Client: The target is a YukD family type VII secretion protein from Gemella: MNTEYIDISLDFRKYIDKVVDIRVPNNMTVKELLKIIVESYGLPLEIKNPSIRVENFNVMLTGFSFLYSSQYVRNGSLLVVEKL
The starting binder is an antibody Fv: VH: QVQLVESGGGVVRPGRSLRLSCAASGFKLSYFIMNWVRQAPGKGLEWVAYISFDGKTKYYRDSVKGRFTISRDDSKNTLYLQMNSLRTEDTAVYYCARGFDLSPRYPKGQGVFLVWGLGTTVTVSS VL: DIVMTQSPLSLSVTPGEPASISCRSSQSLVNSKGFNLLDWYLQKPGHSPQLLIYLVSNRFSGVPDRFSGSGSGTEYTLKISRVEAEDVGVYYCMQNLQTSVTFGQGTKLEIK

In silico complex, binder last:
């Protein structure tokens, strides 16, 4: 499988007033993605047992899910952070 | 803890080779663009080499092109800089640096350097 | 290569007073979309460099608001409104127009 970059947005507004636009390879898990973003943007958040929801499709991904595992996670997707 | 630790520096004569290693811990190296940046004693920062996250694209400063090779081994979570035909002007502290694009909607050369190693010293002298 | 020239190369500042560091590029740092691609780093004594400001004026997380950046084209400025003892170190501008990024020579800031 070739790694592909995707352009997505992460919506942290349940916890802090921040929406982050990112370009990432799709071969990471949700937990890995959230940890990278929290670290890279210096966000005051702790990642424990996270989940996200793909907006407009109401599809949930747990922290163990790979980004490539959902057809709804693609360029232009908004991923709402539901749990940390 | 996210950490980069360089090793492989030393004192060598001109014309010799060294291989620098940069061990990453707390994150998967394969997710990131990586760079080598050096700093000669009492001097400023100087970019040396770039490698894409998948290793397919590499760039070098002109003064090291053909002599230095950047590489990555994702199974060992380690970045390398092979330095051949060393010259006295290559004397510096060498840092590995993890790149990250804080503003991907703004076209740019590469990301910013948020995570740096502690550096390893290379001294090239007669 | 794009040459980045900083001035002054050394500053000695009384605590509480402002400081200003200039950075000039050998060519425009404006990309095809109109963005100015200049970043600022600080290297404190005995430490690796750290990001202060990206894209001219955006403070990185945790950077105090006494730091500000401005400029366009070939001329850029970093300002510190009130210098504190923790601000000591060497400041570098960096062009990010090309993948082959280049740094200025550095400006050493000291306390009087």
């Amino acid at each position: 499988m070739n790694t592909e970059y995707i352009d997505i947005s992460l919506d942290f507004r349940k916890y802090i007033d921040k929406v982050v636009d990112i370009r990432v390879p799709n071969n990471m898990t949700v937990k890995e993605l959230l940890k990278i973003i929290v670290e890279s943007y210096g966000l005051p958040l702790e990642i424990k047992n996270p989940s996200i929801r793909v907006e407009n499709f109401n599809v949930m991904l747990t922290g163990f899910s790979f980004l490539y595992s959902s057809q709804y996670v693609r360029n232009g997707s908004l991923l709402v952070v539901e749990k940390l | 803890q996210v950490q980069l630790v360089e090793s492989g520096g030393g004192v060598v004569r001109p014309g010799r080779s060294l291989r620098l290693s940069c061990a990453a811990s707390g994150f998967k190296l394969s997710y990131f663009i990586m760079n080598w940046v050096r700093q000669a004693p009492g001097k400023g920062l100087e970019w040396v080499a770039y490698i894409s996250f998948d290793g397919k694209t590499k760039y070098y400063r002109d003064s090291v092109k053909g002599r230095f090779t950047i590489s990555r081994d994702d199974s060992k979570n380690t970045l390398y800089l092979q330095m051949n035909s060393l010259r006295t002007e290559d004397t510096a502290v060498y840092y590995c640096a993890r790149g990250f694009d804080l503003s991907p909607r703004y076209p740019k050369g590469q990301g910013v350097f948020l995570v740096w190693g502690l550096g390893t010293t290379v001294t090239v002298s007669s | 290569d794009i040459v980045m020239t900083q001035s002054p190369l050394s500053l000695s500042v009384t605590p509480g007073e402002p400081a200003s560091i200039s950075c000039r590029s050998s060519q425009s740092l404006v990309n095809s979309k109109g963005f100015n691609l200049l970043d600022w780093y600080l290297q404190k004594p005995g430490h690796s460099p750290q990001l202060l400001i990206y894209l001219v004026s955006n403070r990185f997380s945790g950077v105090p608001d006494r730091f500000s950046g401005s400029g366009s084209g070939t001329e850029y400025t970093l300002k510190i409104s009130r210098v504190e003892a923790e601000d000591v170190g060497v400041y570098y501008c960096m062009q990010n127009l090309q993948t082959s990024v280049t740094f200025g020579q550095g400006t050493k800031l000291e306390i009087k």
Where do they meet?

Consultant: The site spans a helical patch with E32, I36, I37, E39, S40 and Y41, strand residues including Y5, D7, D21, R23 and P25, and loop residues such as T3, N27, M28 and G42. I label antibody residues HC or LC for heavy or light chain and leave target residues bare, numbering each chain sequentially. Every structure and outcome here reflects a computed view of the interface, not a laboratory measurement.

Client: The first candidate combines LC F60A and LC T99R. LC F60 grazes S40, and LC T99 has no stable contact. How is binding affected?

Consultant: It isn't, really, in the prediction. Neither new side chain engages the target, so both positions seem peripheral. The starting design remains the template, the best so far, on which each candidate is built.

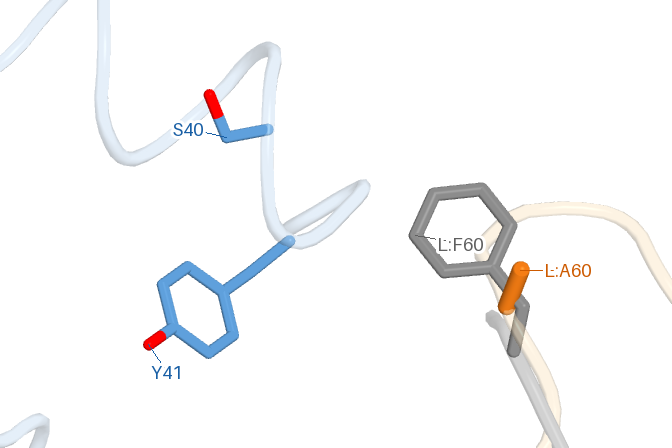
LC F60A near S40 and Y41, with the old side chain gray, the new one orange and target residues blue. Here and below, any dashes link polar atoms that lie close in one sampled model; only those that persist from model to model count as bonds in the text.

Client: HC Y31 lies against N27, M28, E32 and I36 and hydrogen-bonds to E32. Would HC Y31L count as affinity-maturing?

Consultant: No, it is predicted to erode affinity severely. No reliable binding pose emerges. Leucine is probably too small and branched to cover the surface that a flat ring spans.

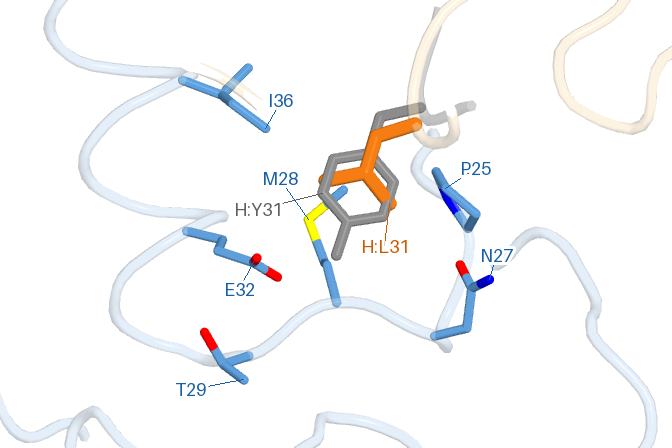
HC Y31L beside N27, M28, E32 and I36.

Client: HC F53 rests on T3, Y5 and P25. Is the HC F53I variant a stronger or weaker binder than the template?

Consultant: Weaker, as modelled, and its placement on the target is uncertain. Isoleucine keeps the hydrophobic character, so the loss may come from shape: aromatic rings fit well against proline and tyrosine.

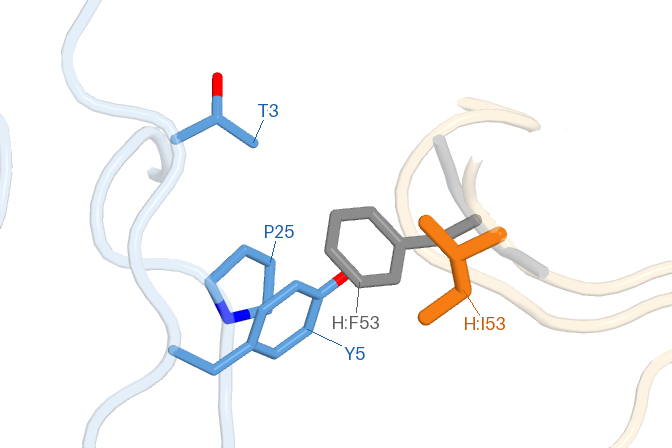
HC F53I beside T3, Y5 and P25.

Client: HC Y31F keeps the ring against N27, M28, E32 and I36 but removes the hydroxyl. Is it expected to enhance or reduce affinity?

Consultant: It is expected to enhance it, and this candidate becomes the template. Phenylalanine touches the same residues without the hydrogen bond to E32. That bond perhaps fails to repay the cost of stripping water from the hydroxyl.

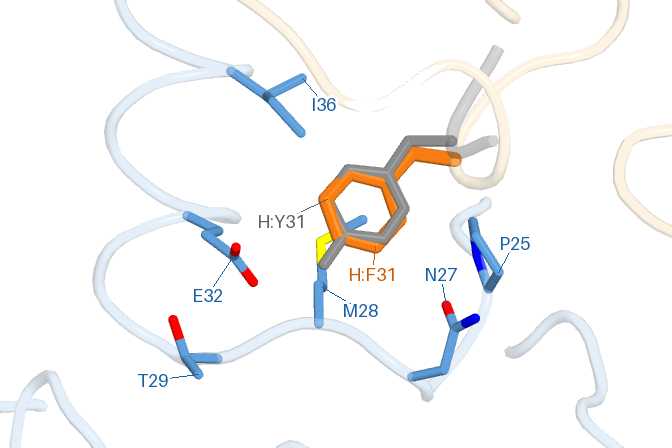
HC Y31F among N27, M28, E32 and I36.

Client: Characterise the outcome of HC S30N, HC F53Y and HC P104H together. The serine skims P25 and N27, the phenylalanine covers T3, Y5 and P25, and the proline meets D21, I22 and R23.

Consultant: Impaired binding is predicted. HC N30 stays marginal, HC Y53 keeps only Y5, and HC H104 gains a hydrogen bond to D7 but leaves I22. Lost packing plausibly outweighs the new bond, though no single replacement can be blamed.

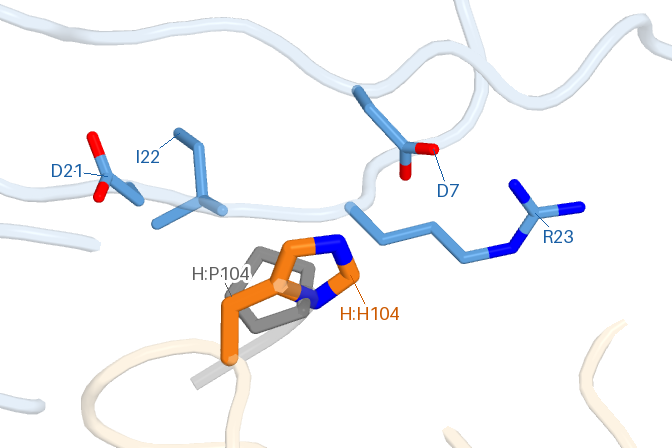
HC P104H near D7, D21, I22 and R23.

Client: How is binding affected by HC F53P, which removes the aromatic ring from T3, Y5 and P25?

Consultant: Very negatively, by prediction, with no dependable pose. Proline lacks the reach of phenylalanine and may also distort CDR-H2 by restricting its backbone.

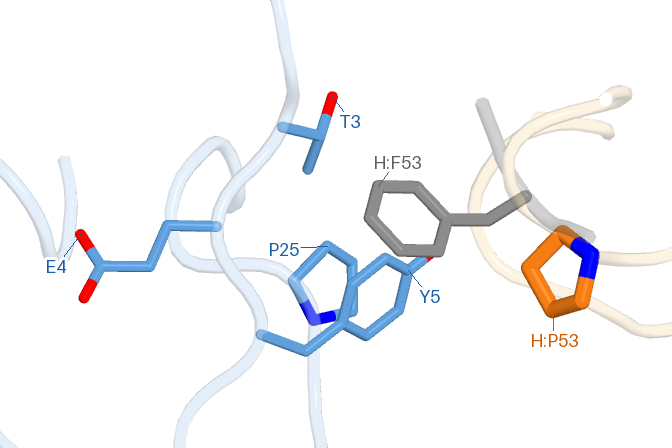
HC F53P beside T3, E4, Y5 and P25.

Client: LC S61 hydrogen-bonds to the backbone of Y41 and G42. Would LC S61F mature affinity?

Consultant: No, computed affinity stays about flat, so the template stands. The ring lies against Y41, G42 and L43, and HC R98 gains a hydrogen bond to S40. However, the serine's bonds disappear, as does the backbone bond between HC L102 and Y41. Gains and losses seem to cancel.

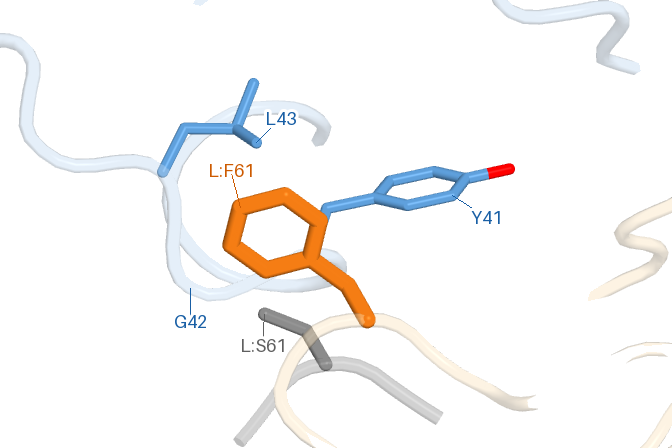
LC S61F beside Y41, G42 and L43.

Client: HC F31 covers N27, M28, E32 and I36, while HC P104 contacts D21, I22 and R23. Is a candidate with HC F31Y and HC P104E stronger or weaker?

Consultant: Much weaker in the prediction, with no trustworthy pose. The tyrosine alone merely restores the starting design, which does dock, so suspicion falls on HC E104. Its charge may repel D21, and losing proline may loosen the loop.

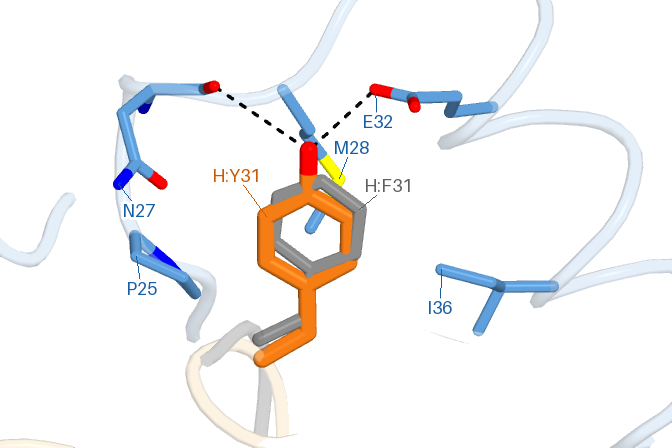
HC F31Y near P25, N27, M28, E32 and I36.

Client: Should HC F31M, replacing that same ring over M28 and I36, enhance or reduce affinity?

Consultant: It is expected to reduce it sharply, and the complex is too uncertain to read contacts from. Methionine, like leucine, is hydrophobic but has no ring, which suggests that this patch needs a rigid, flat partner.

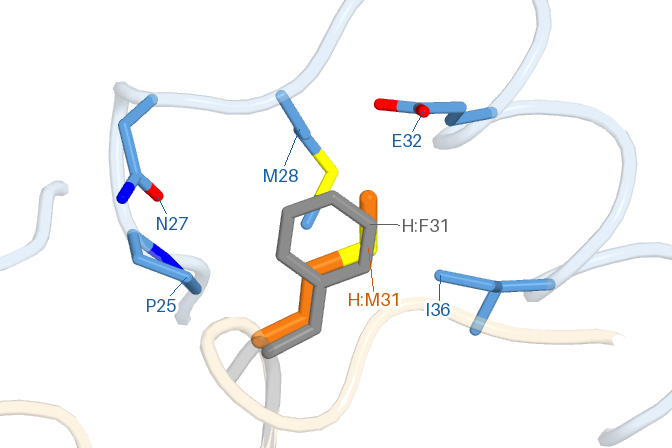
HC F31M beside N27, M28, E32 and I36.

Client: Characterise HC F31Y with HC F32W and HC L114Q. Both phenylalanines touch I36, and the leucine touches S40.

Consultant: Predicted binding is badly impaired, and no convincing pose forms. The tyrosine is unlikely to explain it all. Tryptophan may crowd the helix, or glutamine may be too polar for the leucine's place, but these effects can't be separated.

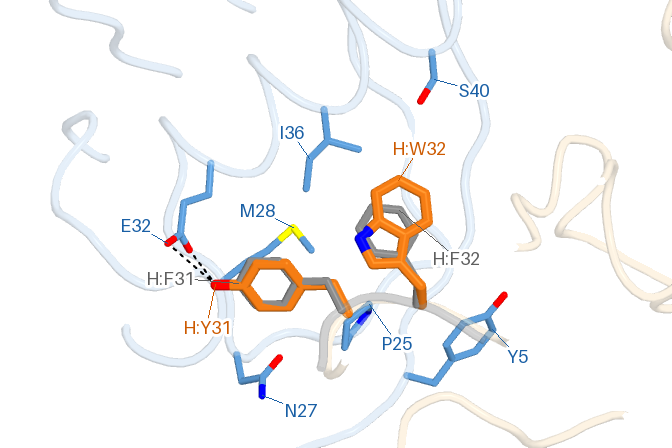
HC F31Y and HC F32W near Y5, M28, E32, I36 and S40.

Client: HC D101 only brushes R23 and Y41, and LC F60 now rests on S40. How is binding affected by HC D101W with LC F60K?

Consultant: Positively, as predicted by the model, and both enter the template. HC W101 settles against Y5 and R23, while LC K60 makes no lasting contact. HC S30 gains a backbone hydrogen bond to N27, though HC R105 loses its salt bridge to D21. The new aromatic packing is a plausible cause, but this pair doesn't isolate it.

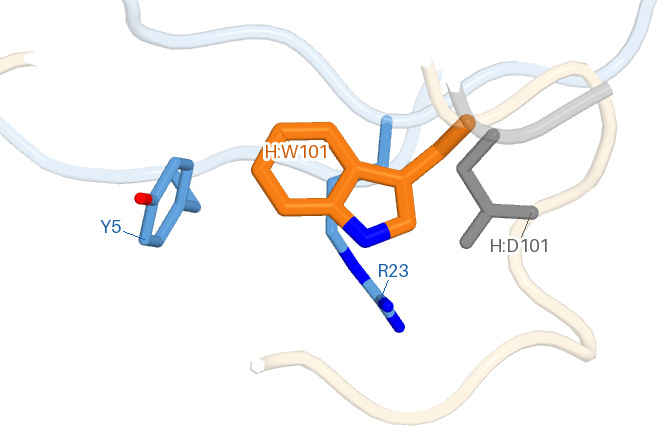
HC D101W beside Y5 and R23.

Client: Would HC W101D alone, taking that ring off Y5 and R23, be affinity-maturing?

Consultant: No, it erodes predicted affinity. Aspartate just grazes Y41, and the bond between HC S30 and N27 goes. Since LC K60 stays in place, this comparison shows the tryptophan's own contribution, probably from offering a broad face to tyrosine and arginine.

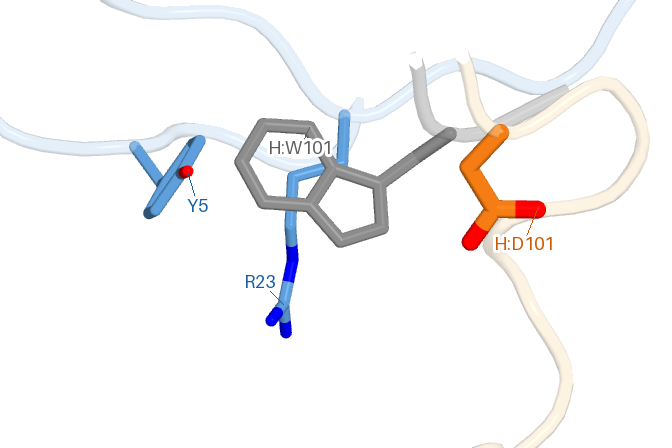
HC W101D beside Y5 and R23.

Client: HC S30 has that backbone hydrogen bond to N27. Is HC S30L stronger or weaker than the template?

Consultant: Weaker, as computed. Leucine hardly reaches N27, and HC F53 loses its contact there too. A bulkier side chain may shift the loop, which is how a replacement can break even a backbone bond.

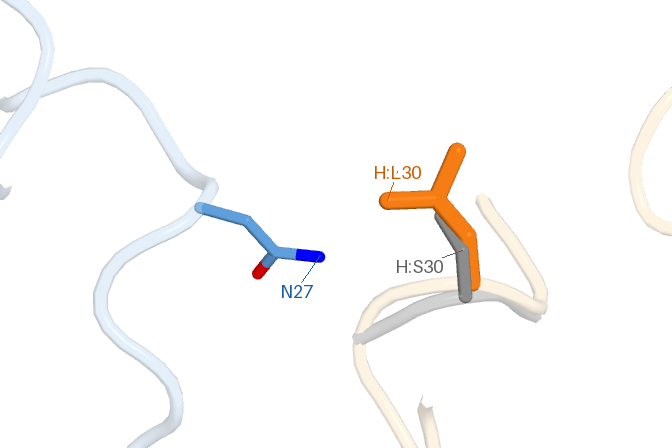
HC S30L next to N27.

Client: HC F31 spans N27, M28, E32 and I36, and HC K108 lightly touches Y5 and R23. Is HC F31W with HC K108W expected to enhance or reduce affinity?

Consultant: The expectation is reduced affinity. HC W108 does pack against Y5 and R23, but HC W31 loses N27. The salt bridge from HC K28 to E32 and a backbone bond between HC P107 and R23 also vanish. Either large ring could be displacing its neighbours.

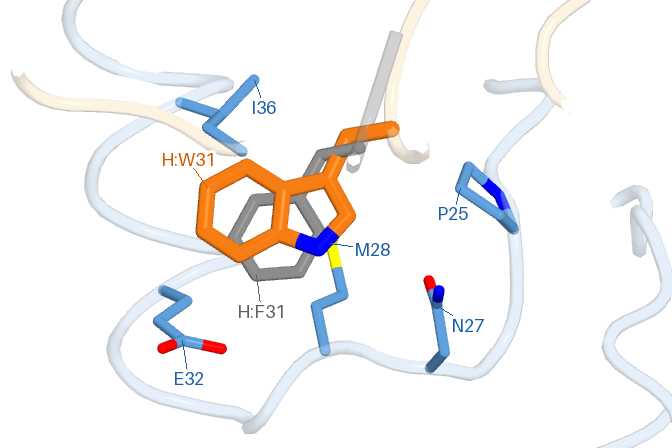
HC F31W among N27, M28, E32 and I36.

Client: HC I33 makes only glancing contact with Y5. Characterise the outcome of HC I33D.

Consultant: Improved binding is predicted, making this the template. HC D33 both packs against Y5 and hydrogen-bonds to it. A carboxylate is a good acceptor for a tyrosine hydroxyl, which probably outweighs losing the backbone bond between HC P107 and R23.

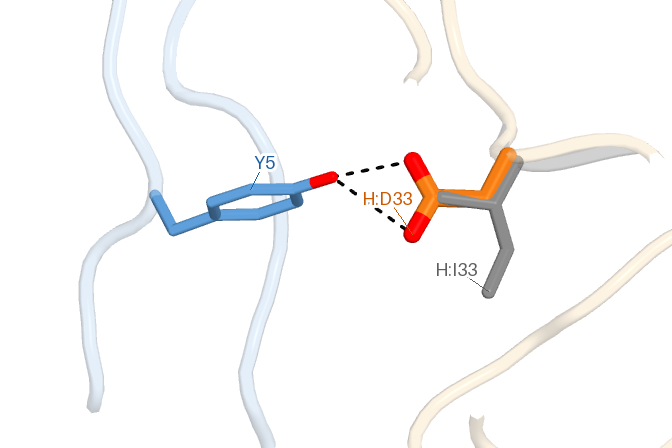
HC I33D next to Y5.

Client: HC R98 forms a salt bridge with E39, and HC F100 lies on V24, I36 and S40. How do HC R98Y and HC F100H affect binding?

Consultant: Negatively, and by a large predicted margin. HC Y98 has no persistent contact. HC H100 hydrogen-bonds to S40 but gives up the packing, and HC L114 leaves S40. Losing a charge pair and hydrophobic cover together likely undermines the hold on the helix, in unknown shares.

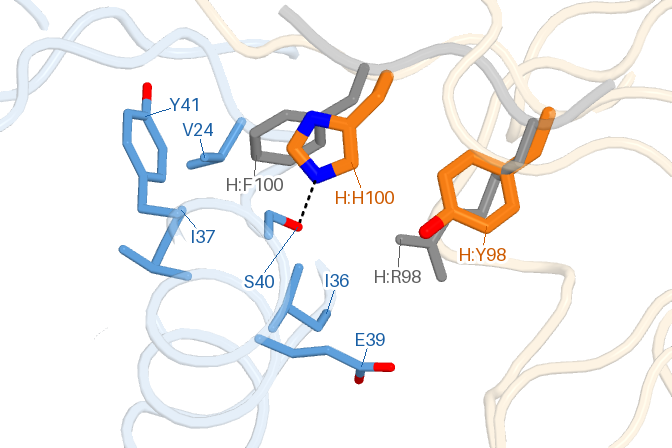
HC F100H and HC R98Y near V24, I36, E39 and S40.

Client: In the template, HC W101 rests on R23, LC K60 has no steady partner, and LC S61 bonds to the backbone of Y41. Would HC W101F, LC K60F and LC S61H together mature affinity?

Consultant: Yes, they mature predicted affinity, and all three join the template. HC F101 contacts both Y5 and R23, LC H61 lies against Y41 and G42, and LC F60 skims S40. HC F100 also regains Y41. A closer fit around both target tyrosines may explain it, though no one replacement earns the credit.

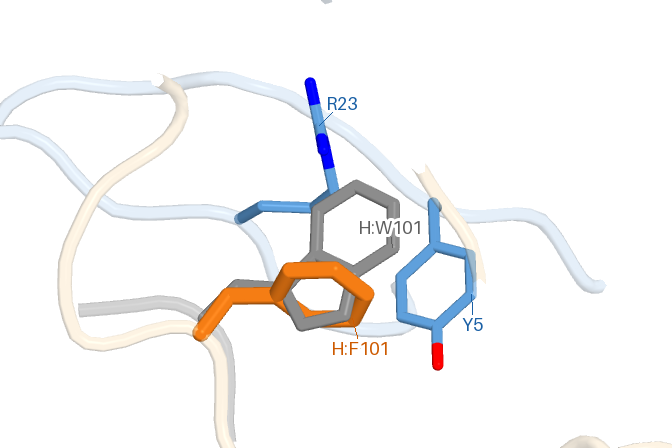
HC W101F beside Y5 and R23.

Client: HC K28 pairs with E32, HC F32 touches I36, and HC D33 bonds to Y5. Is a candidate with HC K28E, HC F32L and HC D33S stronger or weaker?

Consultant: Far weaker, as modelled. HC L32 still reaches I36, but HC E28 loses the salt bridge and HC S33 scarcely meets Y5. Repulsion from E32 and the missing hydrogen bond are likely contributors, though neither is isolated.

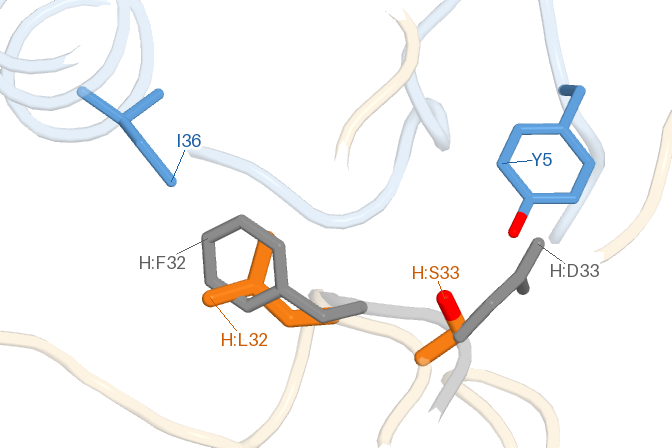
HC F32L and HC D33S near Y5 and I36.

Client: Which candidate ranks highest overall?

Consultant: The one that differs from the start by HC Y31F, HC I33D, HC D101F and LC S61H. It has a confidently modelled interface and is predicted to bind far better than the start. Its sequence is: VH: QVQLVESGGGVVRPGRSLRLSCAASGFKLSFFDMNWVRQAPGKGLEWVAYISFDGKTKYYRDSVKGRFTISRDDSKNTLYLQMNSLRTEDTAVYYCARGFFLSPRYPKGQGVFLVWGLGTTVTVSS VL: DIVMTQSPLSLSVTPGEPASISCRSSQSLVNSKGFNLLDWYLQKPGHSPQLLIYLVSNRFHGVPDRFSGSGSGTEYTLKISRVEAEDVGVYYCMQNLQTSVTFGQGTKLEIK

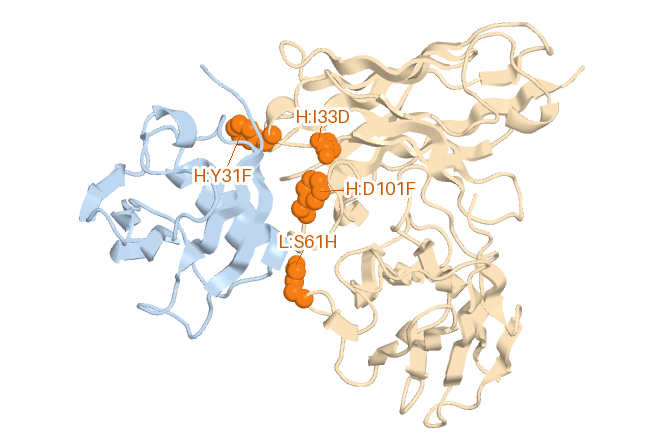
The whole final complex, with the target pale blue, the binder pale orange and side chains that differ from the start as orange spheres.

Client: So what does this target want from a binder?

Consultant: The predictions favor phenylalanines across the heavy-chain loops: HC F31 over M28 and I36, HC F53 on T3, Y5 and P25, and HC F101 against Y5 and R23, where tryptophan also serves. HC F32 and HC F100 cover the helix, though their support comes from combined replacements.

Around those rings, they favor matched polar partners: HC K28 for E32, HC R98 for E39, HC D33 for Y5, and a small HC S30 beside N27. Backbone hydrogen bonds tie HC L102 to Y41, and HC P104 and HC Y106 to R23. The light chain appears more tolerant, with LC H61 at the edge by Y41 and G42.

They argue against non-aromatic side chains at HC 31 and HC 53, a hydroxyl on the HC 31 ring, and bulk at HC 30. Less certainly, they also disfavor tryptophan in CDR-H1 and acidic residues facing D21 or E32.